Fitting a nanobody to a helical Sel1 repeat protein

A helical surface that mixes greasy side chains with amides and hydroxyls poses an awkward chemical problem. A binder has to cover the nonpolar patches without stranding polar groups that were content in water. The target here was a Sel1 repeat family protein from Persicobacter, possibly one domain of it, and the binder was a 118-residue nanobody. All structures and binding effects below came from prediction, not measurement.

Target sequence: MALQWNVYALKDQQATISKAQQAFVQQQYEDCLQLSQQALSEGDNDEAQLLEGLSYWYLGKKKSAEKSLKKAEKMGNLKACQILKSWKQ

Starting nanobody: QVQLQESGGGLVQAGGSLRLSCAASGTDSEIVRMGWYRQAPGKEREFVATIIFFGLTFYADSVKGRFTISRDNAKNTVYLQMNSLKPEDTAVYYCAVLLKSDGQKTYWGQGTQVTVSS

Modelled complex:
Amino acid sequence: MALQWNVYALKDQQATISKAQQAFVQQQYEDCLQLSQQALSEGDNDEAQLLEGLSYWYLGKKKSAEKSLKKAEKMGNLKACQILKSWKQ
Amino acid sequence: QVQLQESGGGLVQAGGSLRLSCAASGTDSEIVRMGWYRQAPGKEREFVATIIFFGLTFYADSVKGRFTISRDNAKNTVYLQMNSLKPEDTAVYYCAVLLKSDGQKTYWGQGTQVTVSS
């Protein structure tokens, strides 16, 4: 049960992140936000955290975007780091 | 008022290359997303590539390694370098841009035809 649950959780998160990225590239930012948050509820992931931040930004929620991108940066996401660095200038 | 001018389409043999350009004019607002989408006859428009802040890029799996998106911020122009073209790449290619002033509105070009013969 625990080993199968962990395998299902990892597969579920990867599938959810893939769907979030699909929503993002299709400019469906509300869907991307919801899917990113669903993926994060399944465990930490820097890509999901990046997608959450990007979705917030395109939805006009700048404070939430910055918070999410800072979390992604702390997880080692280089793209989030580059975005945050550009905003300080 | 935003106007998008696509160019660079045409007829090419499989294995060949084309470079698409899309110049945006008629706005002083910052362009915060530029991208390319394509539509083949009888199919829905599909994502090809997008470029956002500082060269962060996303590609459809079908074009990774063959297509490269880039932008020239001074000219408000996005480019799509398409290498190793396949007949499956045949479609009308549309430029899309998103302005900072209205994050919910995407502007679309009129499209440029790409035809790849076998």
């Amino acid at each position: 049960m625990a080993l199968q649950w962990n395998v299902y959780a990892l597969k579920d998160q990867q599938a959810t992140i893939s769907k979030a990225q699909q929503a993002f590239v299709q400019q469906q930012y509300e869907d991307c936000l919801q899917l990113s948050q669903q993926a994060l509820s399944e465990g930490d992931n820097d890509e999901a955290q990046l997608l959450e931040g990007l979705s917030y930004w395109y939805l006009g929620k700048k404070k939430s975007a910055e918070k999410s991108l800072k979390k992604a940066e702390k997880m080692g996401n280089l793209k989030a780091c580059q975005i945050l660095k550009s905003w300080k200038q | 008022q935003v106007q998008l001018q696509e160019s660079g389409g045409g007829l090419v043999q499989a294995g060949g290359s084309l470079r698409l350009s899309c110049a945006a004019s008629g706005t002083d607002s910052e362009i915060v997303r530029m991208g390319w989408y394509r539509q083949a006859p009888g199919k829905e428009r599909e994502f090809v590539a997008t470029i956002i802040f500082f060269g962060l890029t996303f590609y459809a799996d079908s074009v990774k390694g063959r297509f490269t998106i880039s932008r020239d911020n001074a000219k408000n122009t996005v480019y799509l370098q398409m290498n190793s073209l396949k007949p499956e790449d045949t479609a009308v290619y549309y430029c899309a841009v998103l302005l900072k002033s209205d994050g919910q509105k995407t502007y679309w070009g009129q499209g440029t035809q790409v035809t790849v013969s076998s």

Numbering runs sequentially along each chain, with no antibody scheme. Each mutant was made from the best design so far, called the parent, and compared with it. Mutated positions always belong to the binder.

1. The first mutant combined F to L at position 53, L to F at 56 and F to N at 58, all in CDR2. The prediction: binding was sharply down. In the parent, binder F53 lay against target L54, W57, Y58 and I83, binder L56 against target K79 and I83, and binder F58 against target F24. No reliable pose emerged, and the loss could not be pinned on one mutation.

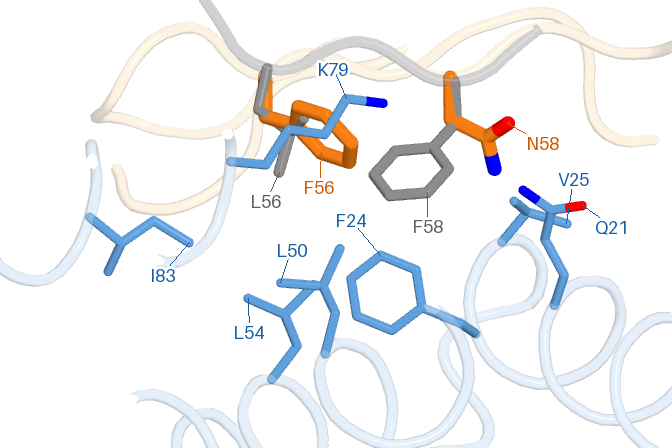
L56F and F58N overlaid on the parent's pose near target F24, K79 and I83, with old side chains gray, new ones orange and target residues blue. Only one of the repeated predictions is pictured each time, with dashes for its possible hydrogen bonds; the discussion ignores those that don't recur across predictions.

2. Relative to the parent, R to Y at position 33 in CDR1 was predicted to bind worse. The arginine had hydrogen-bonded to target Y29 and the backbone of F24 and V25. The mutant's placement was uncertain, but tyrosine presumably could not replace a flexible, multipronged hydrogen-bond donor.

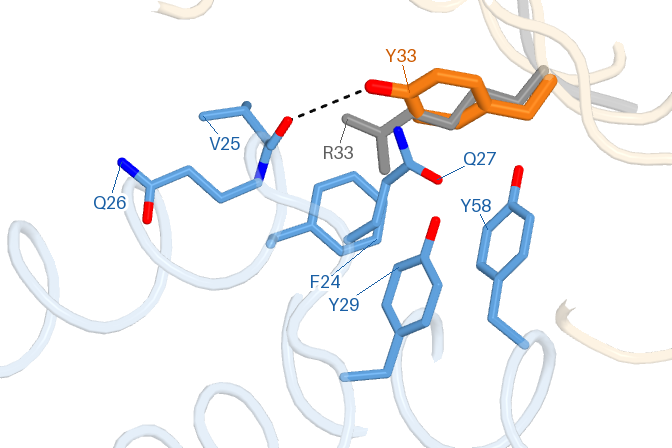
R33Y beside target F24, V25 and Y29.

3. With L to I at position 98 in CDR3, the nanobody was modelled as an equivalent binder. Leucine had rested on target Y58, whereas isoleucine only grazed target Q27 and Y29. That packing seemed dispensable, but the parent stayed.

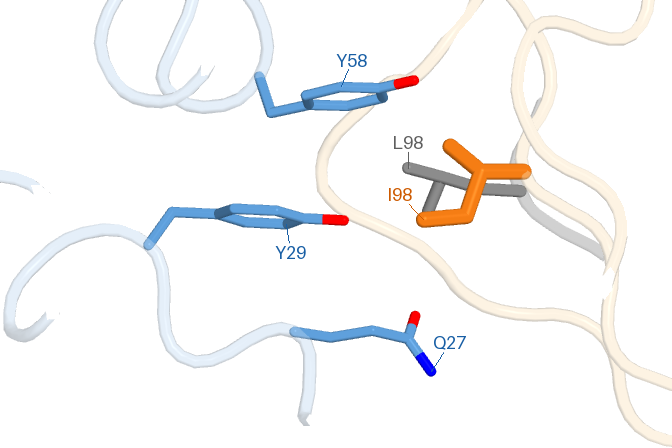
L98I near target Q27, Y29 and Y58.

4. Computationally, the mutant carrying R to T at position 33, F to I at 53 and L to D at 56 bound very unfavorably compared with the parent. It had no dependable pose. Shortening the arginine, removing an aromatic ring and putting a charge beside target I83 were all possible culprits.

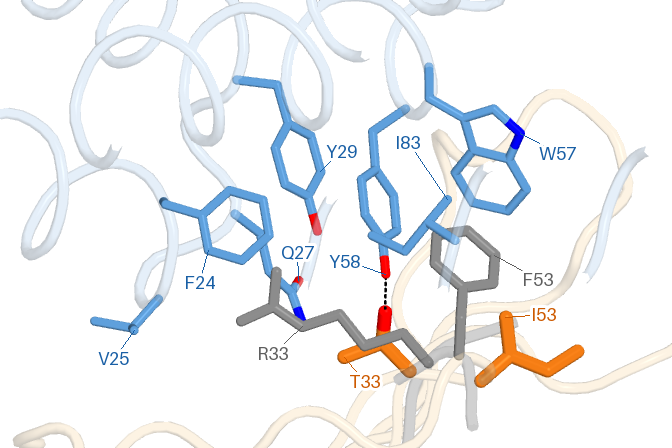
R33T and F53I with target F24, V25, Y29, W57, Y58 and I83.

5. Next came R to S at position 33, I to Y at 52 and F to I at 54. The predicted consequence was weakened binding. Binder I52 had packed against target L54, and binder F54 against target S86. With no trustworthy pose, their roles could not be separated from the arginine's.

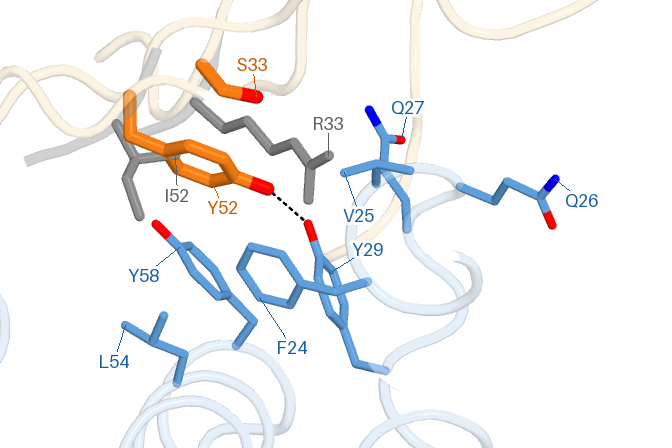
R33S and I52Y near target F24, V25, Y29 and L54.

6. Changing V to I at position 32, R to S at 33 and Q to R at 104 hurt predicted binding. Binder I32 kept valine's contact with target W57 and backbone hydrogen bond to target Y58, adding packing on the latter. Position 104 stayed peripheral. Serine made none of R33's hydrogen bonds, a plausible cause, though binder F53 also lost touch with target I83.

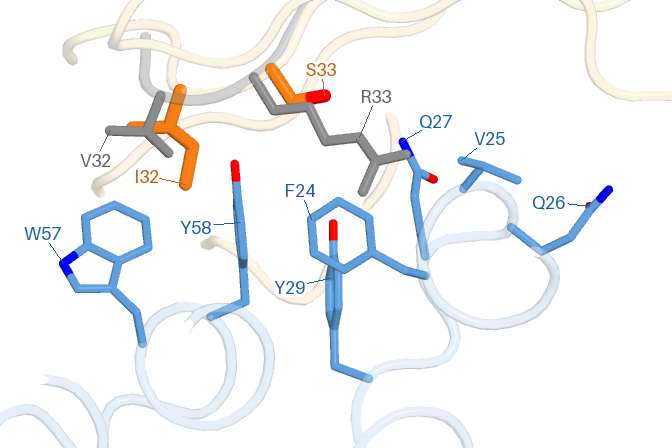
R33S and V32I near target F24, V25, Y29, W57 and Y58.

7. The call for I to F at position 52 was that predicted binding fell steeply. Isoleucine had nestled against target L54, and phenylalanine gave no convincing pose. The space probably could not take a ring, which also fitted the earlier tyrosine mutant.

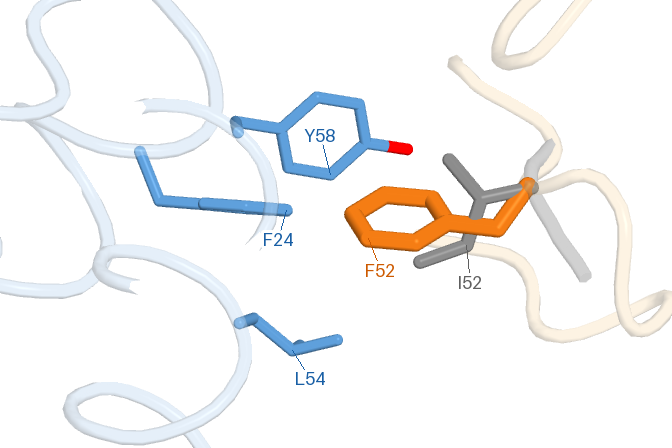
I52F overlaid on the parent's pose beside target F24, L54 and Y58.

8. Relative to the parent, L to R at position 98 was expected to bind worse. Its pose was unresolved. Since isoleucine had given up the packing on target Y58 harmlessly, arginine's length or charge was the likelier trouble.

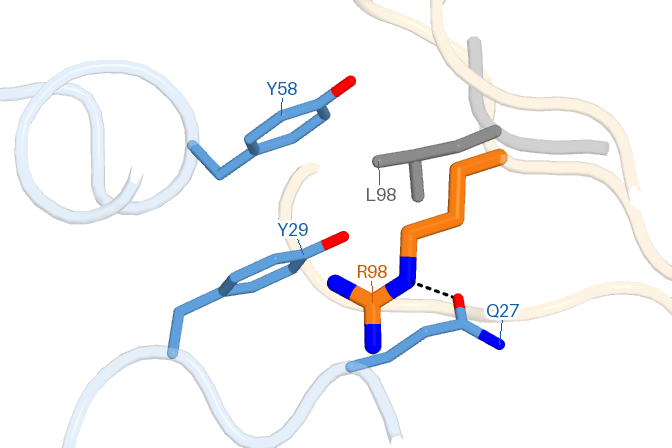
L98R near target Q27, Y29 and Y58.

9. With R to A at position 33, F to P at 53 and F to Y at 58, the model indicated a far inferior binder. No pose was credible. Both the arginine's hydrogen-bonding group and the ring at 53 were gone, so this said little about tyrosine at 58.

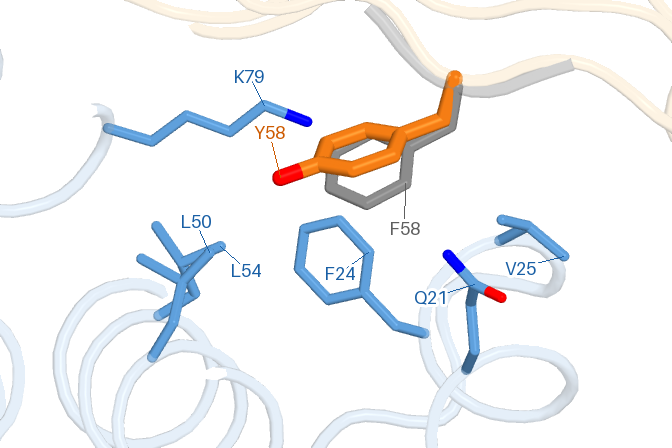
F58Y overlaid on the parent's pose near target Q21, F24 and V25.

10. Computationally, L to Y at position 56 bound unfavorably compared with the parent. Leucine had fitted against target K79 and I83. The mutant could not be placed with confidence, perhaps because the ring was too bulky.

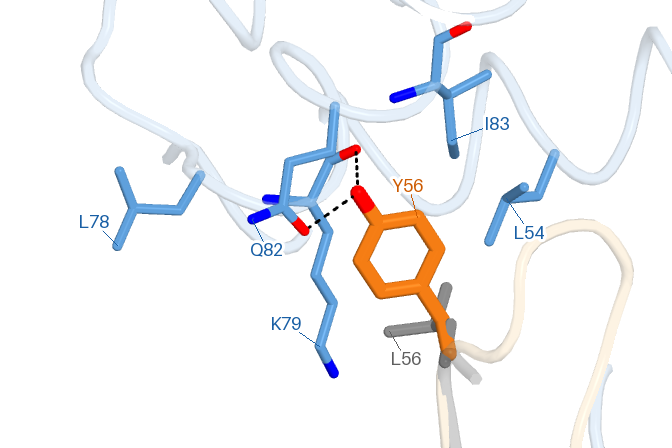
L56Y near target K79, Q82 and I83.

11. The predicted consequence of L to K at position 56 was greatly weakened binding. Again the pose was unsettled. A positive charge would plausibly have suited neither greasy target I83 nor like-charged target K79.

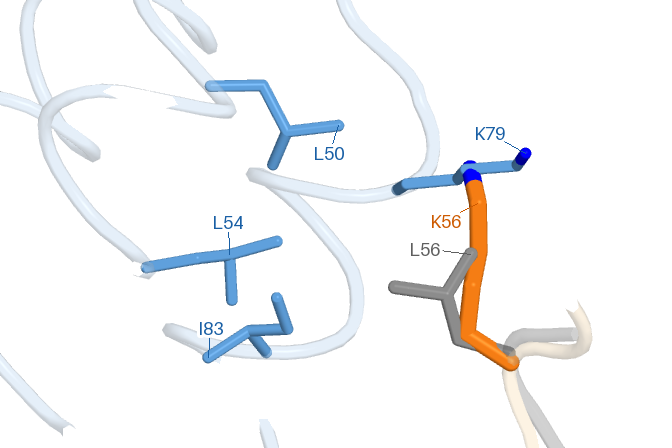
L56K overlaid on the parent's pose near target K79 and I83.

12. Changing F to Y at position 58, L to Q at 98 and L to I at 99 helped predicted binding, and this became the parent. Binder Y58 kept the ring contact with target F24. Binder Q98 traded packing on target Y58 for packing on Y29 and hydrogen bonds to Q27 and Y29, natural partners for an amide. Position 99 made no lasting contact before or after. No single mutation could claim the gain.

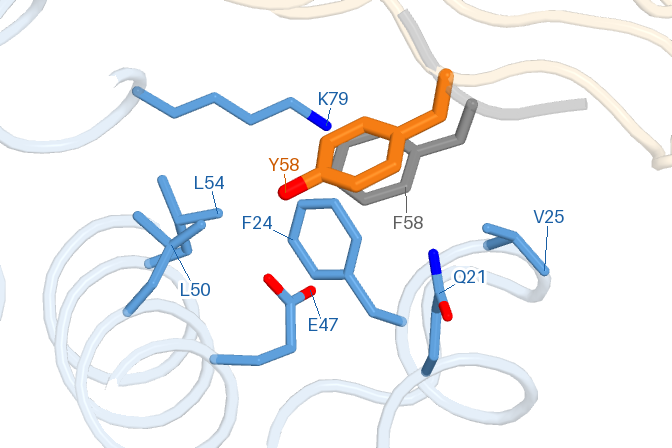
F58Y near target Q21, F24 and V25.

13. For Y to H at position 58, Q to Y at 104 and T to A at 106, the call was that predicted binding dropped heavily. No firm pose remained. Histidine offered target F24 a smaller, more polar ring, and alanine lacked the hydroxyl of T106, which had hydrogen-bonded to target Q27. Either could have mattered, as could new bulk at the lightly engaged position 104.

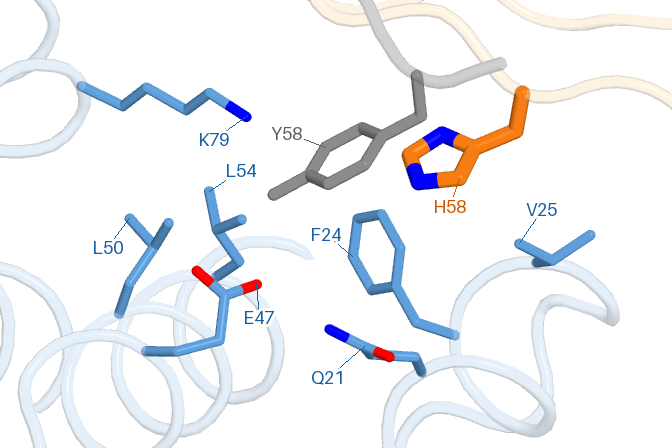
Y58H near target Q21, F24 and V25.

14. Relative to the parent, F to R at position 53 was predicted to bind about the same, and was not kept. Of phenylalanine's target partners, L54, W57, Y58 and I83, arginine retained only W57. Binder I52 also lost target L54, but binder F54 picked up target L54 and W57, perhaps compensating.

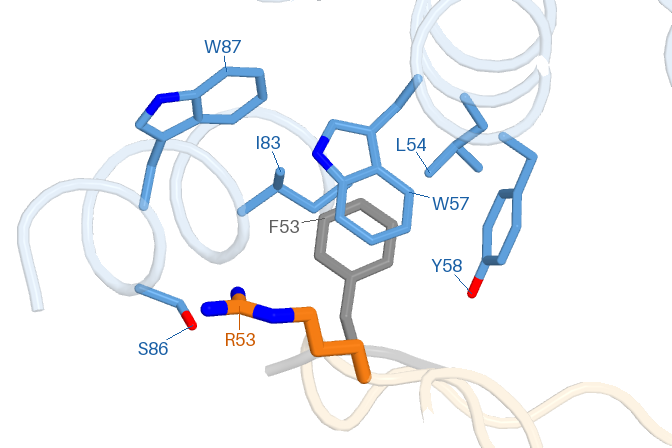
F53R near target L54, W57, Y58 and I83.

15. With L to V at position 56, the nanobody was modelled as a superior binder and became the parent. Valine kept the packing on target K79 and I83 and added Q82. Given the tyrosine and lysine results, this spot appeared to prefer something compact and nonpolar.

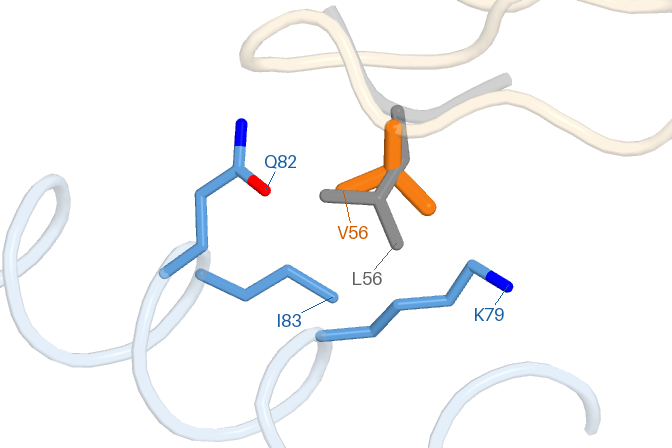
L56V with target K79, Q82 and I83.

16. Computationally, F to G at position 54 bound far more favorably than the parent, and was carried forward. The ring had packed on target I83, S86 and W87. Glycine gave that up, kept the backbone hydrogen bond to target Q82 and added one to S86. Elsewhere, binder Y58 gained target Q21 and V25, and binder Q104 shifted from target Y29 to L59. Removing the side chain may have let the loop settle closer.

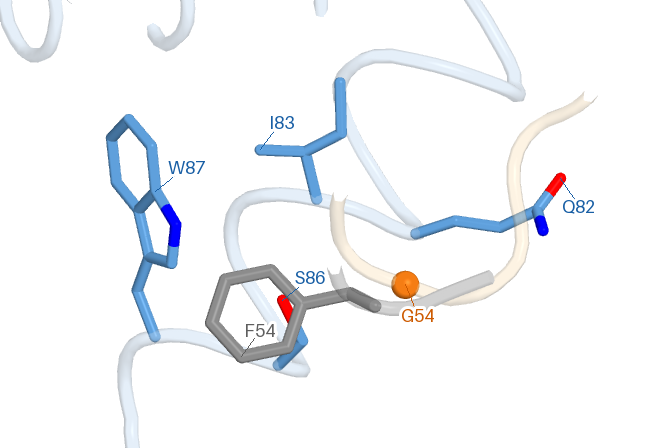
F54G with target Q82, I83, S86 and W87.

17. The predicted consequence of reverting Q to L at position 98 was preserved binding, so glutamine stayed. Leucine swapped the hydrogen bond and packing with target Y29 for packing on target Y58, while binder Q104 lost target L59. In this background the amide seemed optional, which cast doubt on its part in mutant 12's gain.

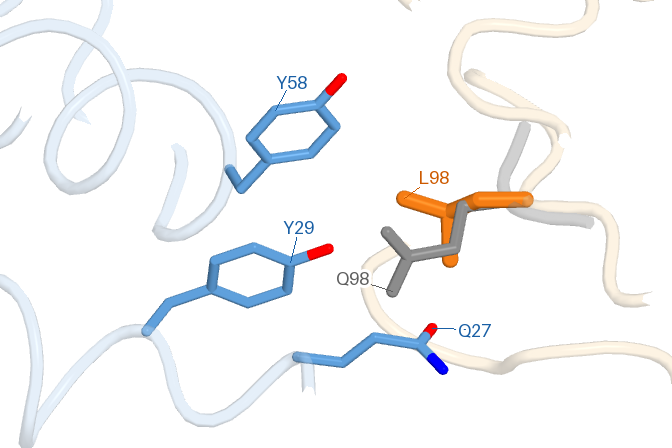
Q98L near target Q27, Y29 and Y58.

The best design overall was mutant 16, with a confidently modelled interface and far better predicted binding than the start. It carried F to G at 54, L to V at 56, F to Y at 58, L to Q at 98 and L to I at 99.

Final nanobody: QVQLQESGGGLVQAGGSLRLSCAASGTDSEIVRMGWYRQAPGKEREFVATIIFGGVTYYADSVKGRFTISRDNAKNTVYLQMNSLKPEDTAVYYCAVQIKSDGQKTYWGQGTQVTVSS

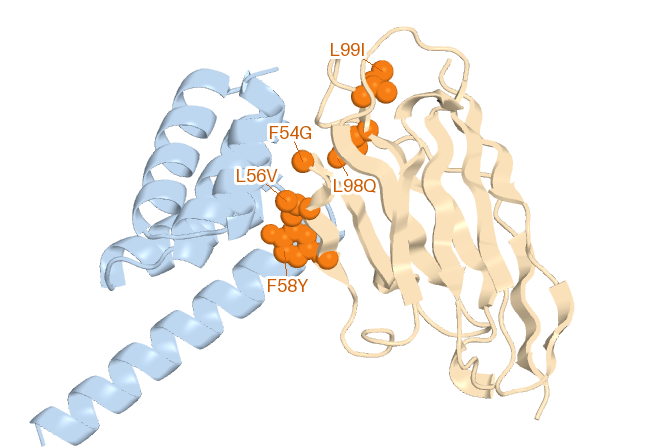
The final complex, with the target pale blue, the binder pale orange and side chains that differ from the start as orange spheres.

So what did this target want? Along target F24 to Y29, the predictions favored hydrogen bonding. Binder R33 reached Y29 and the target backbone, and every mutant lacking it fared worse, though only tyrosine was tried alone. Binder Y37 and T106 bonded to target Q27, and framework F47 covered target V25, but none was varied by itself. Position 98 accepted leucine, isoleucine or glutamine.

In CDR2, the predictions favored fit over bulk: isoleucine at 52 against target F24 and L54, glycine at 54 with its backbone bonded to target Q82 and S86, and valine at 56 against target K79, Q82 and I83. Tyrosine at 58 covered target Q21, F24 and V25, although its advantage was never isolated. Phenylalanine at 53 lay among the target's aromatic rings, yet arginine was tolerated there while F54 was present. The predictions argued against losing R33, rings at 52, 54 or 56, lysine at 56 and arginine at 98.